# Editing a nanobody against ribosome hibernation promoting factor

The target is ribosome hibernation promoting factor from Planctomycetota, possibly a single domain of it.

Target sequence: MEIIIHSRHLDATEAIKNYITKKASKLTKYSTKITKIQFTLKIEGVNNIVEAICSTAKATLVAETTNADMYAAIDLVMDKLEKQIIKQKEKLKQPRRSKKEEAAPEEEEE

Starting nanobody, numbered sequentially along the chain: QVQLQESGGGLVQPGGSLRLSCAASGTLASIKSLGWYRQAPGKERELVASINSDGVTDYAESVEGRFTISRDNVKNTLYLQMNSLKPEDTAMYYCRDYEDDSWGQGTQVTVSS

Predicted complex (target, then binder):
């Protein structure tokens, strides 16, 4: 699995890069088909923005999060990727028979 | 190389609706994942919604429940249905093909009374 980290308008520290790598490597617990994950880190004022583009053998998964704390934004983007991996597996196992209720996004502030 | 053309932007009142379209043409290579982005003046371009080839979607928190991304694989067209529009939704909206890393030229959405 290849991990690529890009940054725009900031110098990503080694601590941030190591945190991303450690968290991203744990995604293989949910799918062994991940080939590459590209992260783009951006800052806009007080907002830390993390985009992740996760390539699998079958599909590309995309998520982006914003938070006042960079580590929190990284955690949230990983959660979104995990949820997408799970949803992808569910669609492959259970062909659509009726509308699935989509859970409203709820974010607990920490 | 995929060519992308956005349309459907315009001026709308707060609470109104618009439907954006993005037509994909060019190379017959499979288009697996697509997304809508927006950029307001002086801000970074941000992801609004994405959809992969399996129909898995993601949305920005600011638009969840108001916007719906969809695609028509026969027409190679990506849609963004925007409901309950707010002034903060005012931006240039772009579609993106992640496989080719291609962008459209953008369509302007303006929400003002």
């Amino acid at each position: 699995m290849e991990i690529i980290i890009h940054s725009r308008h900031l110098d990503a520290t080694e601590a941030i890069k190591n945190y991303i790598t450690k968290k991203a490597s744990k995604l293989t617990k949910y799918s062994t088909k991940i080939t590459k994950i590209q992260f783009t880190l951006k800052i806009e004022g007080v907002n830390n923005i993390v985009e992740a583009i996760c390539s699998t053998a079958k599909a590309t998964l995309v998520a982006e999060t914003t938070n006042a704390d960079m580590y929190a934004a990284i955690d949230l983007v990983m959660d979104k990727l995990e949820k997408q991996i799970i949803k992808q597996k569910e669609k492959l196992k259970q062909p659509r028979r009726s509308k699935k209720e989509e859970a409203a996004p709820e974010e607990e502030e920490e | 190389q995929v060519q992308l053309q956005e349309s459907g932007g315009g001026l709308v009142q707060p609470g109104g609706s618009l439907r954006l379209s993005c037509a994909a043409s060019g190379t017959l290579a499979s288009i697996k994942s697509l997304g809508w982005y927006r950029q307001a003046p002086g801000k970074e371009r941000e992801l609004v919604a994405s959809i992969n080839s399996d129909g898995v979607t993601d949305y920005a928190e600011s638009v969840e429940g108001r916007f719906t991304i969809s695609r028509d694989n026969v027409k190679n067209t990506l849609y963004l249905q925007m409901n309950s529009l707010k002034p903060e939704d005012t931006a240039m909206y772009y579609c993106r093909d992640y496989e080719d890393d291609s962008w459209g030229q953008g369509t302007q959405v303006t929400v003002s009374s």

Every structure and binding effect described here is computed, and none has been measured.

## CDR2 and CDR3

How does S53D+D58Y+R96I compare with the starting design, our first parent?

Prediction: It ranks far lower, with no reliable pose. The binder gives up two salt bridges, D58 to target K80 and R96 to target E51, along with S53's faint touch on target K58 and A59. Lost charge pairing is a plausible cause, but no edit is isolated.

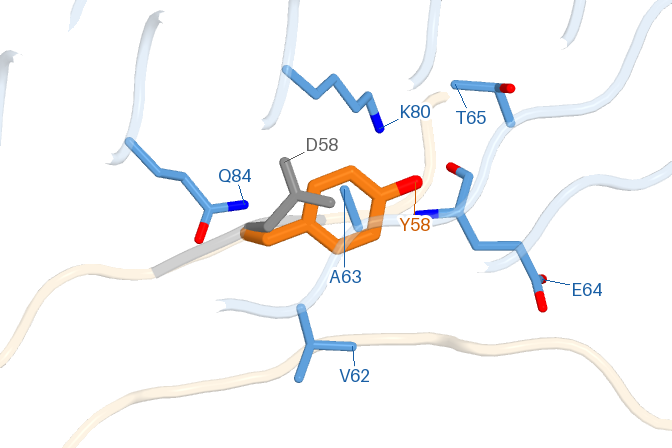
D58Y overlaid on the parent's pose near target K80 and Q84, with the old side chain gray, the new one orange and target residues blue. The close-ups each come from a single predicted structure, whose polar contacts are dashed; the text follows the consensus of the predictions, so the two can differ.

What does R96K+Y98F do?

Prediction: This mutant ranks higher and becomes the parent. Binder K96 loses arginine's salt bridge to target E51, while F98 keeps tyrosine's contact with target V62 but not I53. Dropping the hydroxyl may suit these nonpolar strand residues, though the contacts alone do not explain the gain.

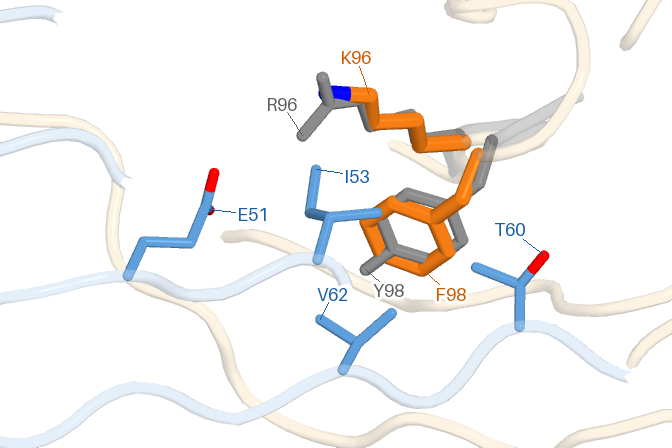
Y98F and R96K with target E51, I53, T60 and V62.

Can the parent accept S53K+T57P?

Prediction: The pair is severely damaging, and the binder's placement becomes uncertain. Binder S53 only grazed target K58 and A59, and T57 had no steady partner. Proline may distort the CDR2 backbone, but the lysine cannot be ruled out.

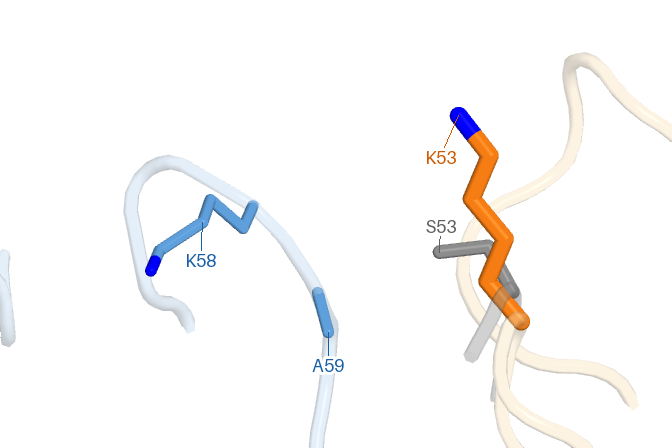
S53K beside target K58 and A59.

What about K32Q+V56S+F98Y?

Prediction: It ranks much lower, again without a dependable pose. In the parent, binder K32 hydrogen-bonds to the backbone of target A57, V56 nestles against target Q84, K87 and K91, and F98 covers target V62. Making the last two more polar could weaken their packing.

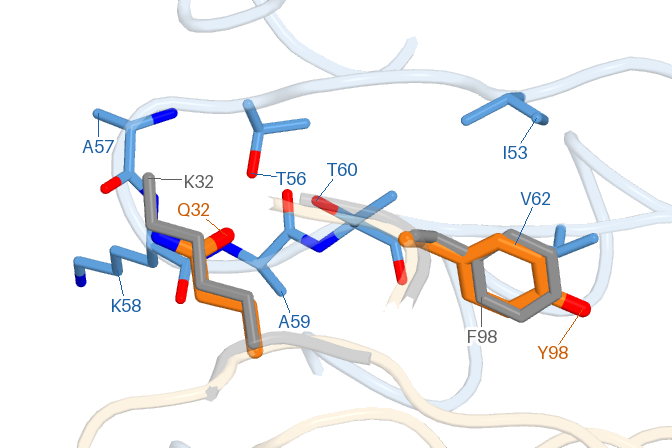
F98Y and K32Q overlaid on the parent's pose near target A57, K58, A59 and V62.

How does S53R fare alone?

Prediction: It is advantageous and is carried forward. Where serine skimmed the target loop, arginine hydrogen-bonds to the backbone of target K58, probably thanks to its reach. Binder N52 gains a hydrogen bond to target Q88 and D54 now rests against that residue, although binder S33 loses its bond to the target T60 backbone.

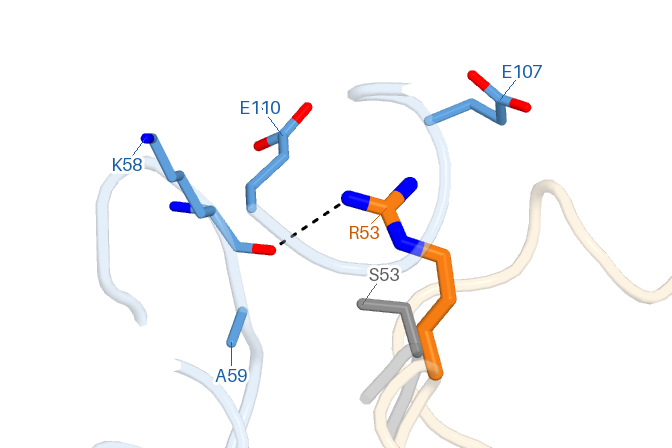
S53R with target K58, A59, E107 and E110.

## CDR2 and the loops beside it

What follows from A29Y+V56L?

Prediction: The complex is strongly destabilized. Binder position 29 makes no steady contact either way. L56 retains valine's contacts with target K87, Q88 and K91 but loses Q84, and the pose shifts. Binder N52 loses its bond to target Q88, and binder E46 approaches the like-charged target E64. Leucine may be too large for this spot on the helix, though it is not tested alone.

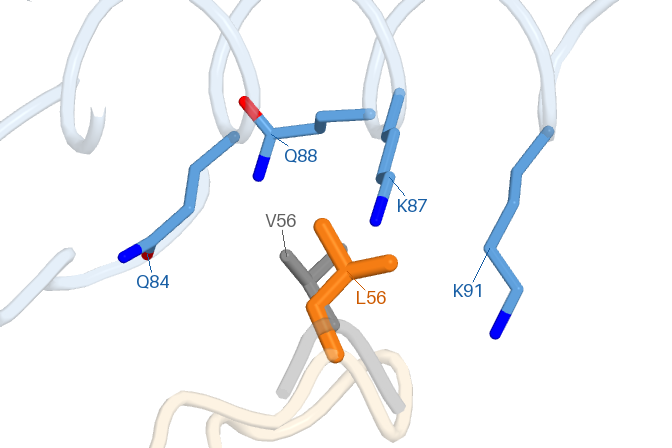
V56L against target Q84, K87, Q88 and K91.

How does R53L compare?

Prediction: It ranks lower, so arginine stays. Leucine's side chain cannot hydrogen-bond to the target K58 backbone and finds no other lasting contact. The backbone bond from binder R45 to target K42 also goes. This supports the idea that arginine's polar tip is useful here.

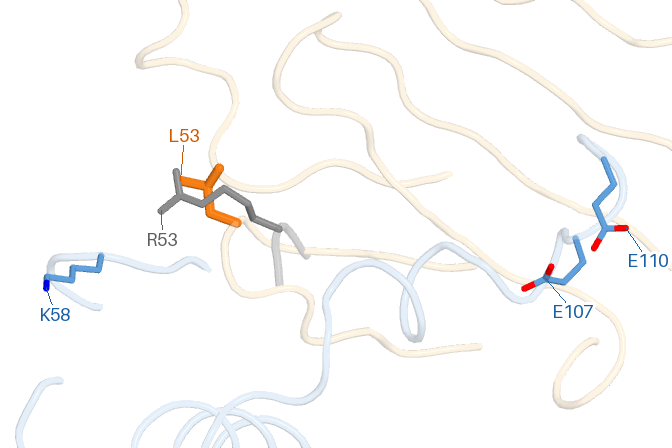
R53L with target K58, E107 and E110.

Where does T57P+Y59S+F98Y land?

Prediction: It falls far below the parent and docks differently. The backbone bond from binder position 59 to target K80 disappears, position 57 drifts from target Q84 and K87 toward A68, and the ring at 98 leaves target V62 for Y71 and A72. These new contacts probably reflect relocation of the whole binder.

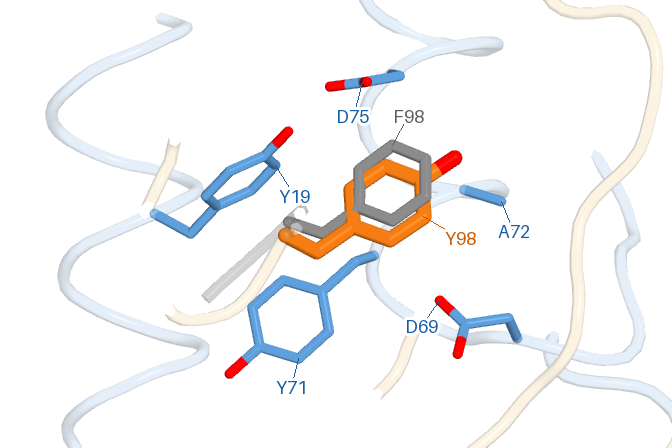
F98Y near target Y71 and A72, with the old binder overlaid on the new pose.

What is the effect of S33H+E99Y?

Prediction: It is very harmful, leaving no trustworthy pose. Both original residues meet target T60, binder S33 by packing and E99 by a hydrogen bond. Two bulky rings may crowd this stretch of strand.

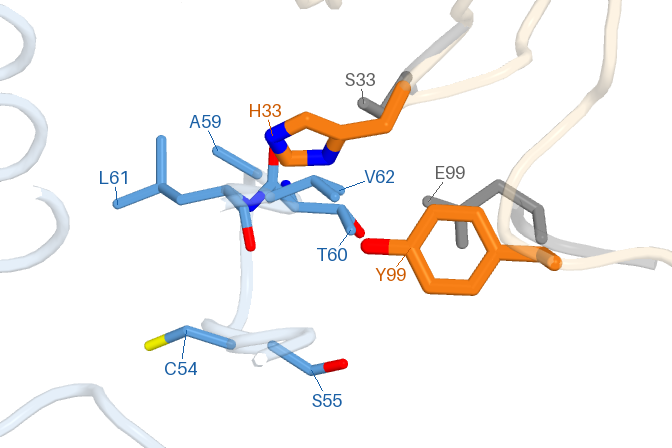
S33H and E99Y overlaid on the parent's pose around target T60.

What happens with D54E?

Prediction: The edit is tolerated, with no clear gain, and the parent is kept. Glutamate preserves aspartate's hydrogen bond and packing with target Q88 and also reaches target L92. There appears to be room for the longer acid.

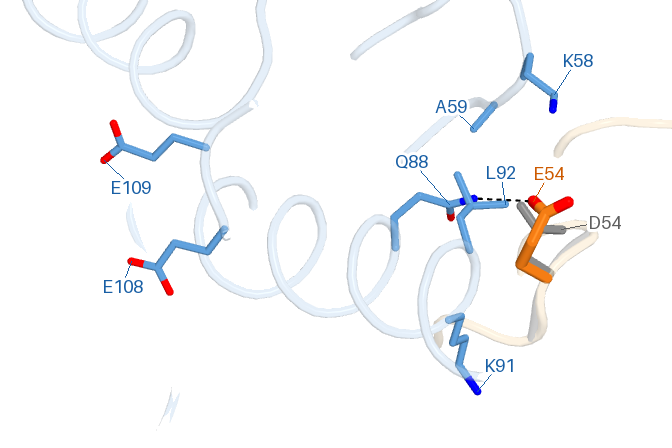
D54E beside target Q88, K91 and L92.

How does K32P+R53K+F98Y rank?

Prediction: It drops sharply, and no pose is well defined. Binder K32 only brushed target A57 and T60, but R53 bonded to the target K58 backbone and F98 lay against target V62. This is another poor result involving Y98, yet other edits accompany it every time.

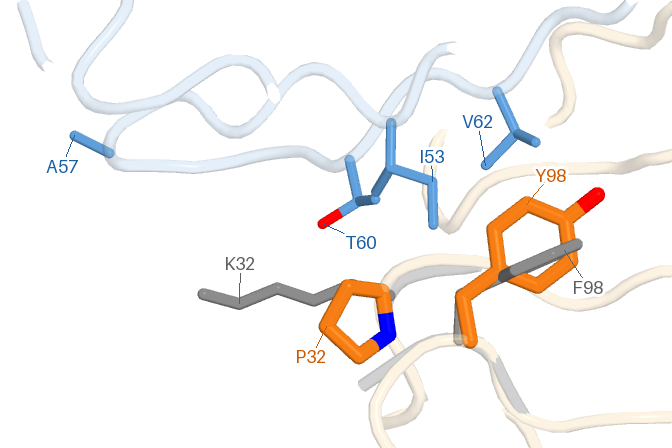
F98Y and K32P overlaid on the parent's pose near target A57, T60 and V62.

And K32L+G55Q+K96R?

Prediction: This mutant stabilizes the complex and becomes the parent. Binder R96 restores the salt bridge to target E51. L32 lacks even lysine's light contacts, and Q55, like glycine, just grazes target K91. The bridge is the most visible explanation, but it is not isolated, and an earlier mutant improved while losing it.

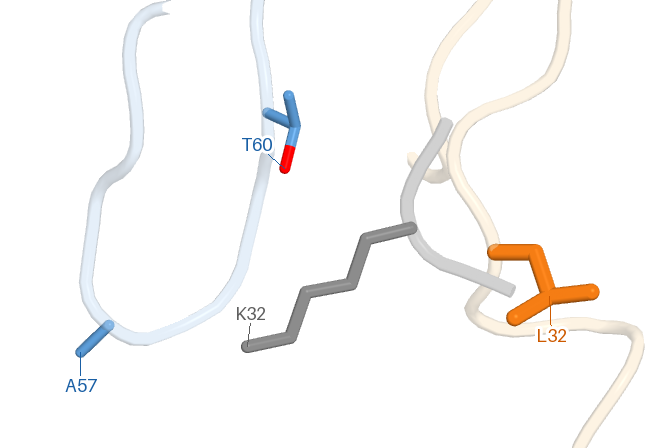
K32L near target A57 and T60.

## The CDR2 flank and nearby loop positions

What does D58G do on its own?

Prediction: It is highly damaging, and the pose becomes unreliable. Binder D58 lay against K80 and Q84 on the target helix and formed a salt bridge with K80. Glycine removes both charge and packing, and may also loosen the backbone.

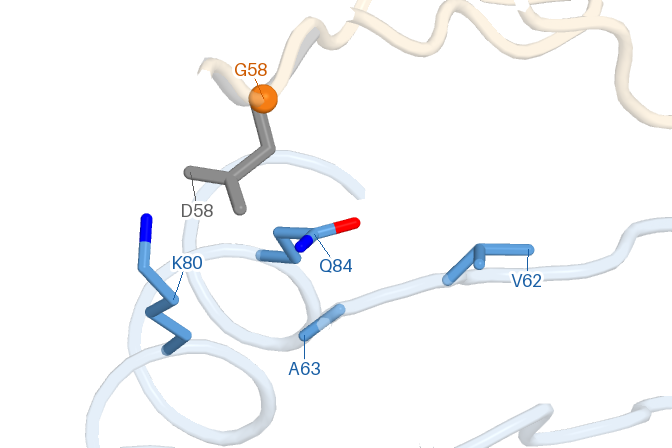
D58G overlaid on the parent's pose near target K80 and Q84.

How does D58E+F98L fare?

Prediction: It ranks far lower, with no settled placement. Glutamate keeps the charge that paired with target K80 but adds length, while leucine replaces the ring against target V62. Shape may matter at either site, and this mutant cannot tell us which.

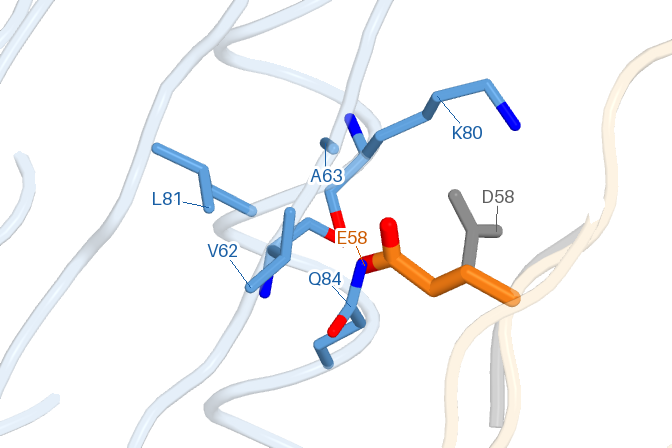
D58E overlaid on the parent's pose near target V62, K80 and Q84.

What about D54E+D58G?

Prediction: The pair is strongly harmful and yields no credible pose. The edit facing target Q88 was tolerated alone in an earlier parent, so losing binder D58's hold on target K80 and Q84 is the likely cause.

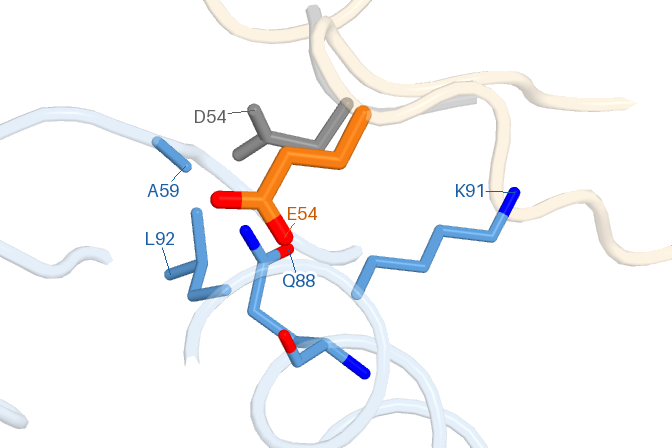
D54E overlaid on the parent's pose near target Q88, K91 and L92.

How much does N52D change?

Prediction: It greatly destabilizes the complex. Binder N52 hydrogen-bonded to both the target T60 backbone and target Q88, whereas aspartate keeps only Q88. Binder V56 also loses contact with target L61. Asparagine's amide can donate a hydrogen bond and a charged aspartate cannot, which probably explains why such similar shapes behave so differently.

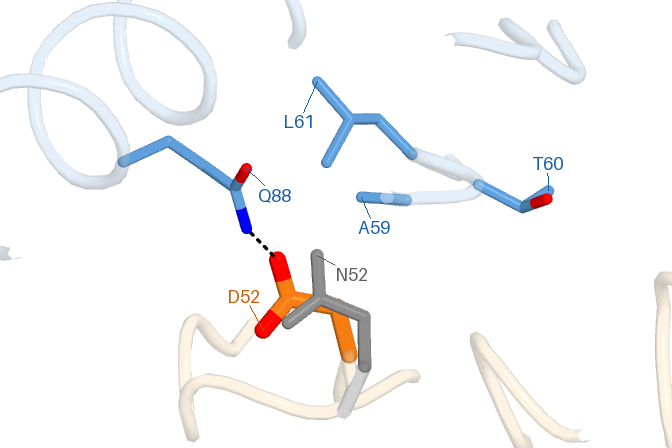
N52D with target T60, L61 and Q88.

Where does D54E+D58A rank?

Prediction: It sits well below the parent, by a large margin. Binder A58 loses the salt bridge to target K80 and only skims target V62 and Q84. E54 trades target Q88 for L92, and binder S50 loses its bond to the target V62 backbone. Removing the acid at 58 seems to unsettle neighboring contacts too.

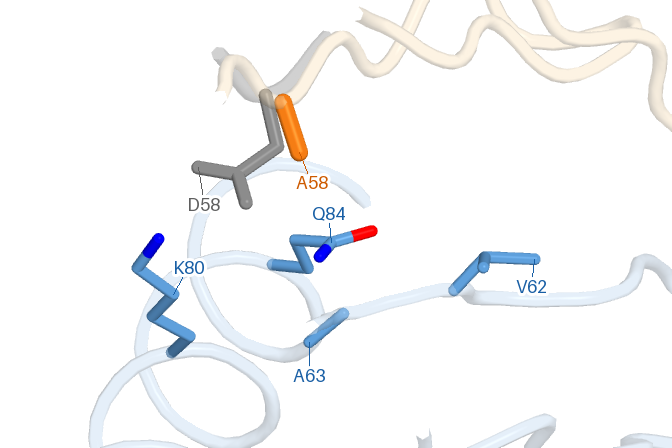
D58A with target V62, K80 and Q84.

What does D100N do?

Prediction: It is harmless, ranking about level with the parent, which is retained. Neither side chain at this CDR3 position holds a steady target contact, so its charge seems to matter little. Binder E44 picks up a contact with target I49 without evident benefit.

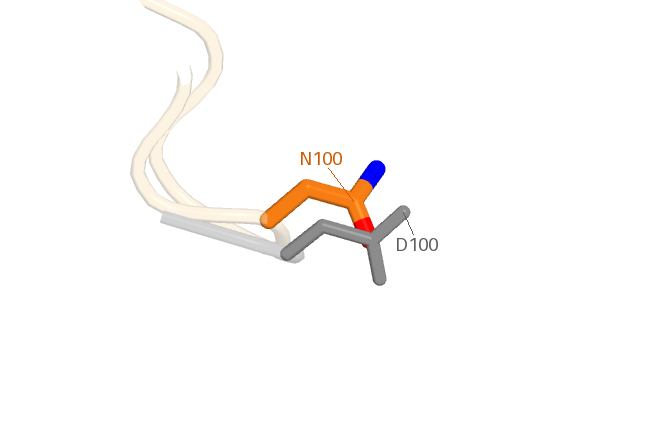
D100N, with no target residue close enough to draw.

What comes of L34M+D54E+D58G?

Prediction: The mutant ranks far lower, without a convincing pose. Binder L34 had no steady partner, and D54 engaged target Q88. D58G, which removes the bridge to target K80, was severely damaging alone and could account for the result.

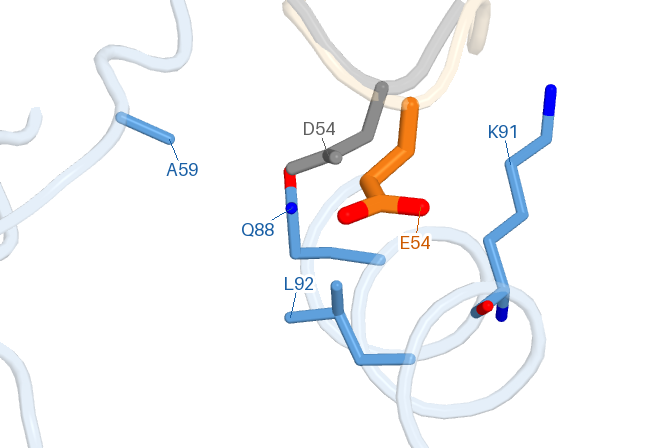
D54E overlaid on the parent's pose beside target Q88, K91 and L92.

## The whole interface

The best design carries K32L+S53R+G55Q+Y98F relative to the start, with position 96 back to arginine. It ranks far higher than the starting nanobody, and its predicted interface is confident.

Final sequence: QVQLQESGGGLVQPGGSLRLSCAASGTLASILSLGWYRQAPGKERELVASINRDQVTDYAESVEGRFTISRDNVKNTLYLQMNSLKPEDTAMYYCRDFEDDSWGQGTQVTVSS

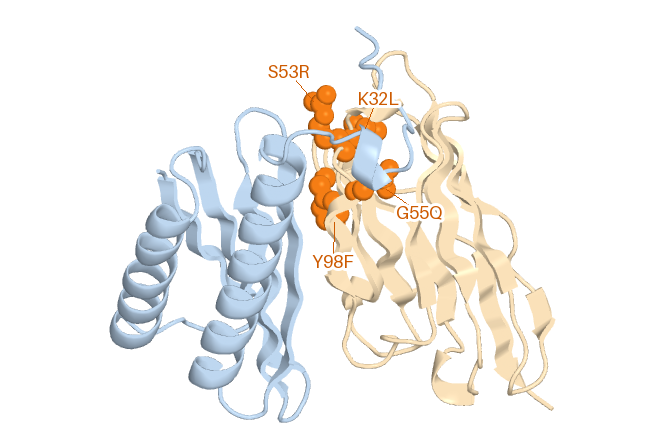
The final complex, with the target pale blue, the binder pale orange and side chains that differ from the start as orange spheres.

The predictions favor a binder that grips the target's strands and adjacent helix together. On the helix, they favor aspartate at binder 58 for target K80, compact valine at 56 against target Q84, K87, Q88 and K91, and an acid at 54 for target Q88. Asparagine at binder 52 links helix and strand through target Q88 and T60.

Along the strands, the favored design has F98 on target V62, S33 and E99 at target T60, S50 at the target V62 backbone, and R96 and Y37 at target E51. Binder K43, E44 and L47 add framework contacts that no edit tests. Arginine is preferred to serine or leucine at binder 53, although its bond to target K58 is not among the final model's main contacts.

The clearest things to avoid are removing binder D58 and replacing N52 with aspartate. Prolines at 32 or 57, other residues at 56, bulky rings at 33 and 99, and tyrosine or leucine at 98 also accompany large predicted losses, but only in combination with other edits.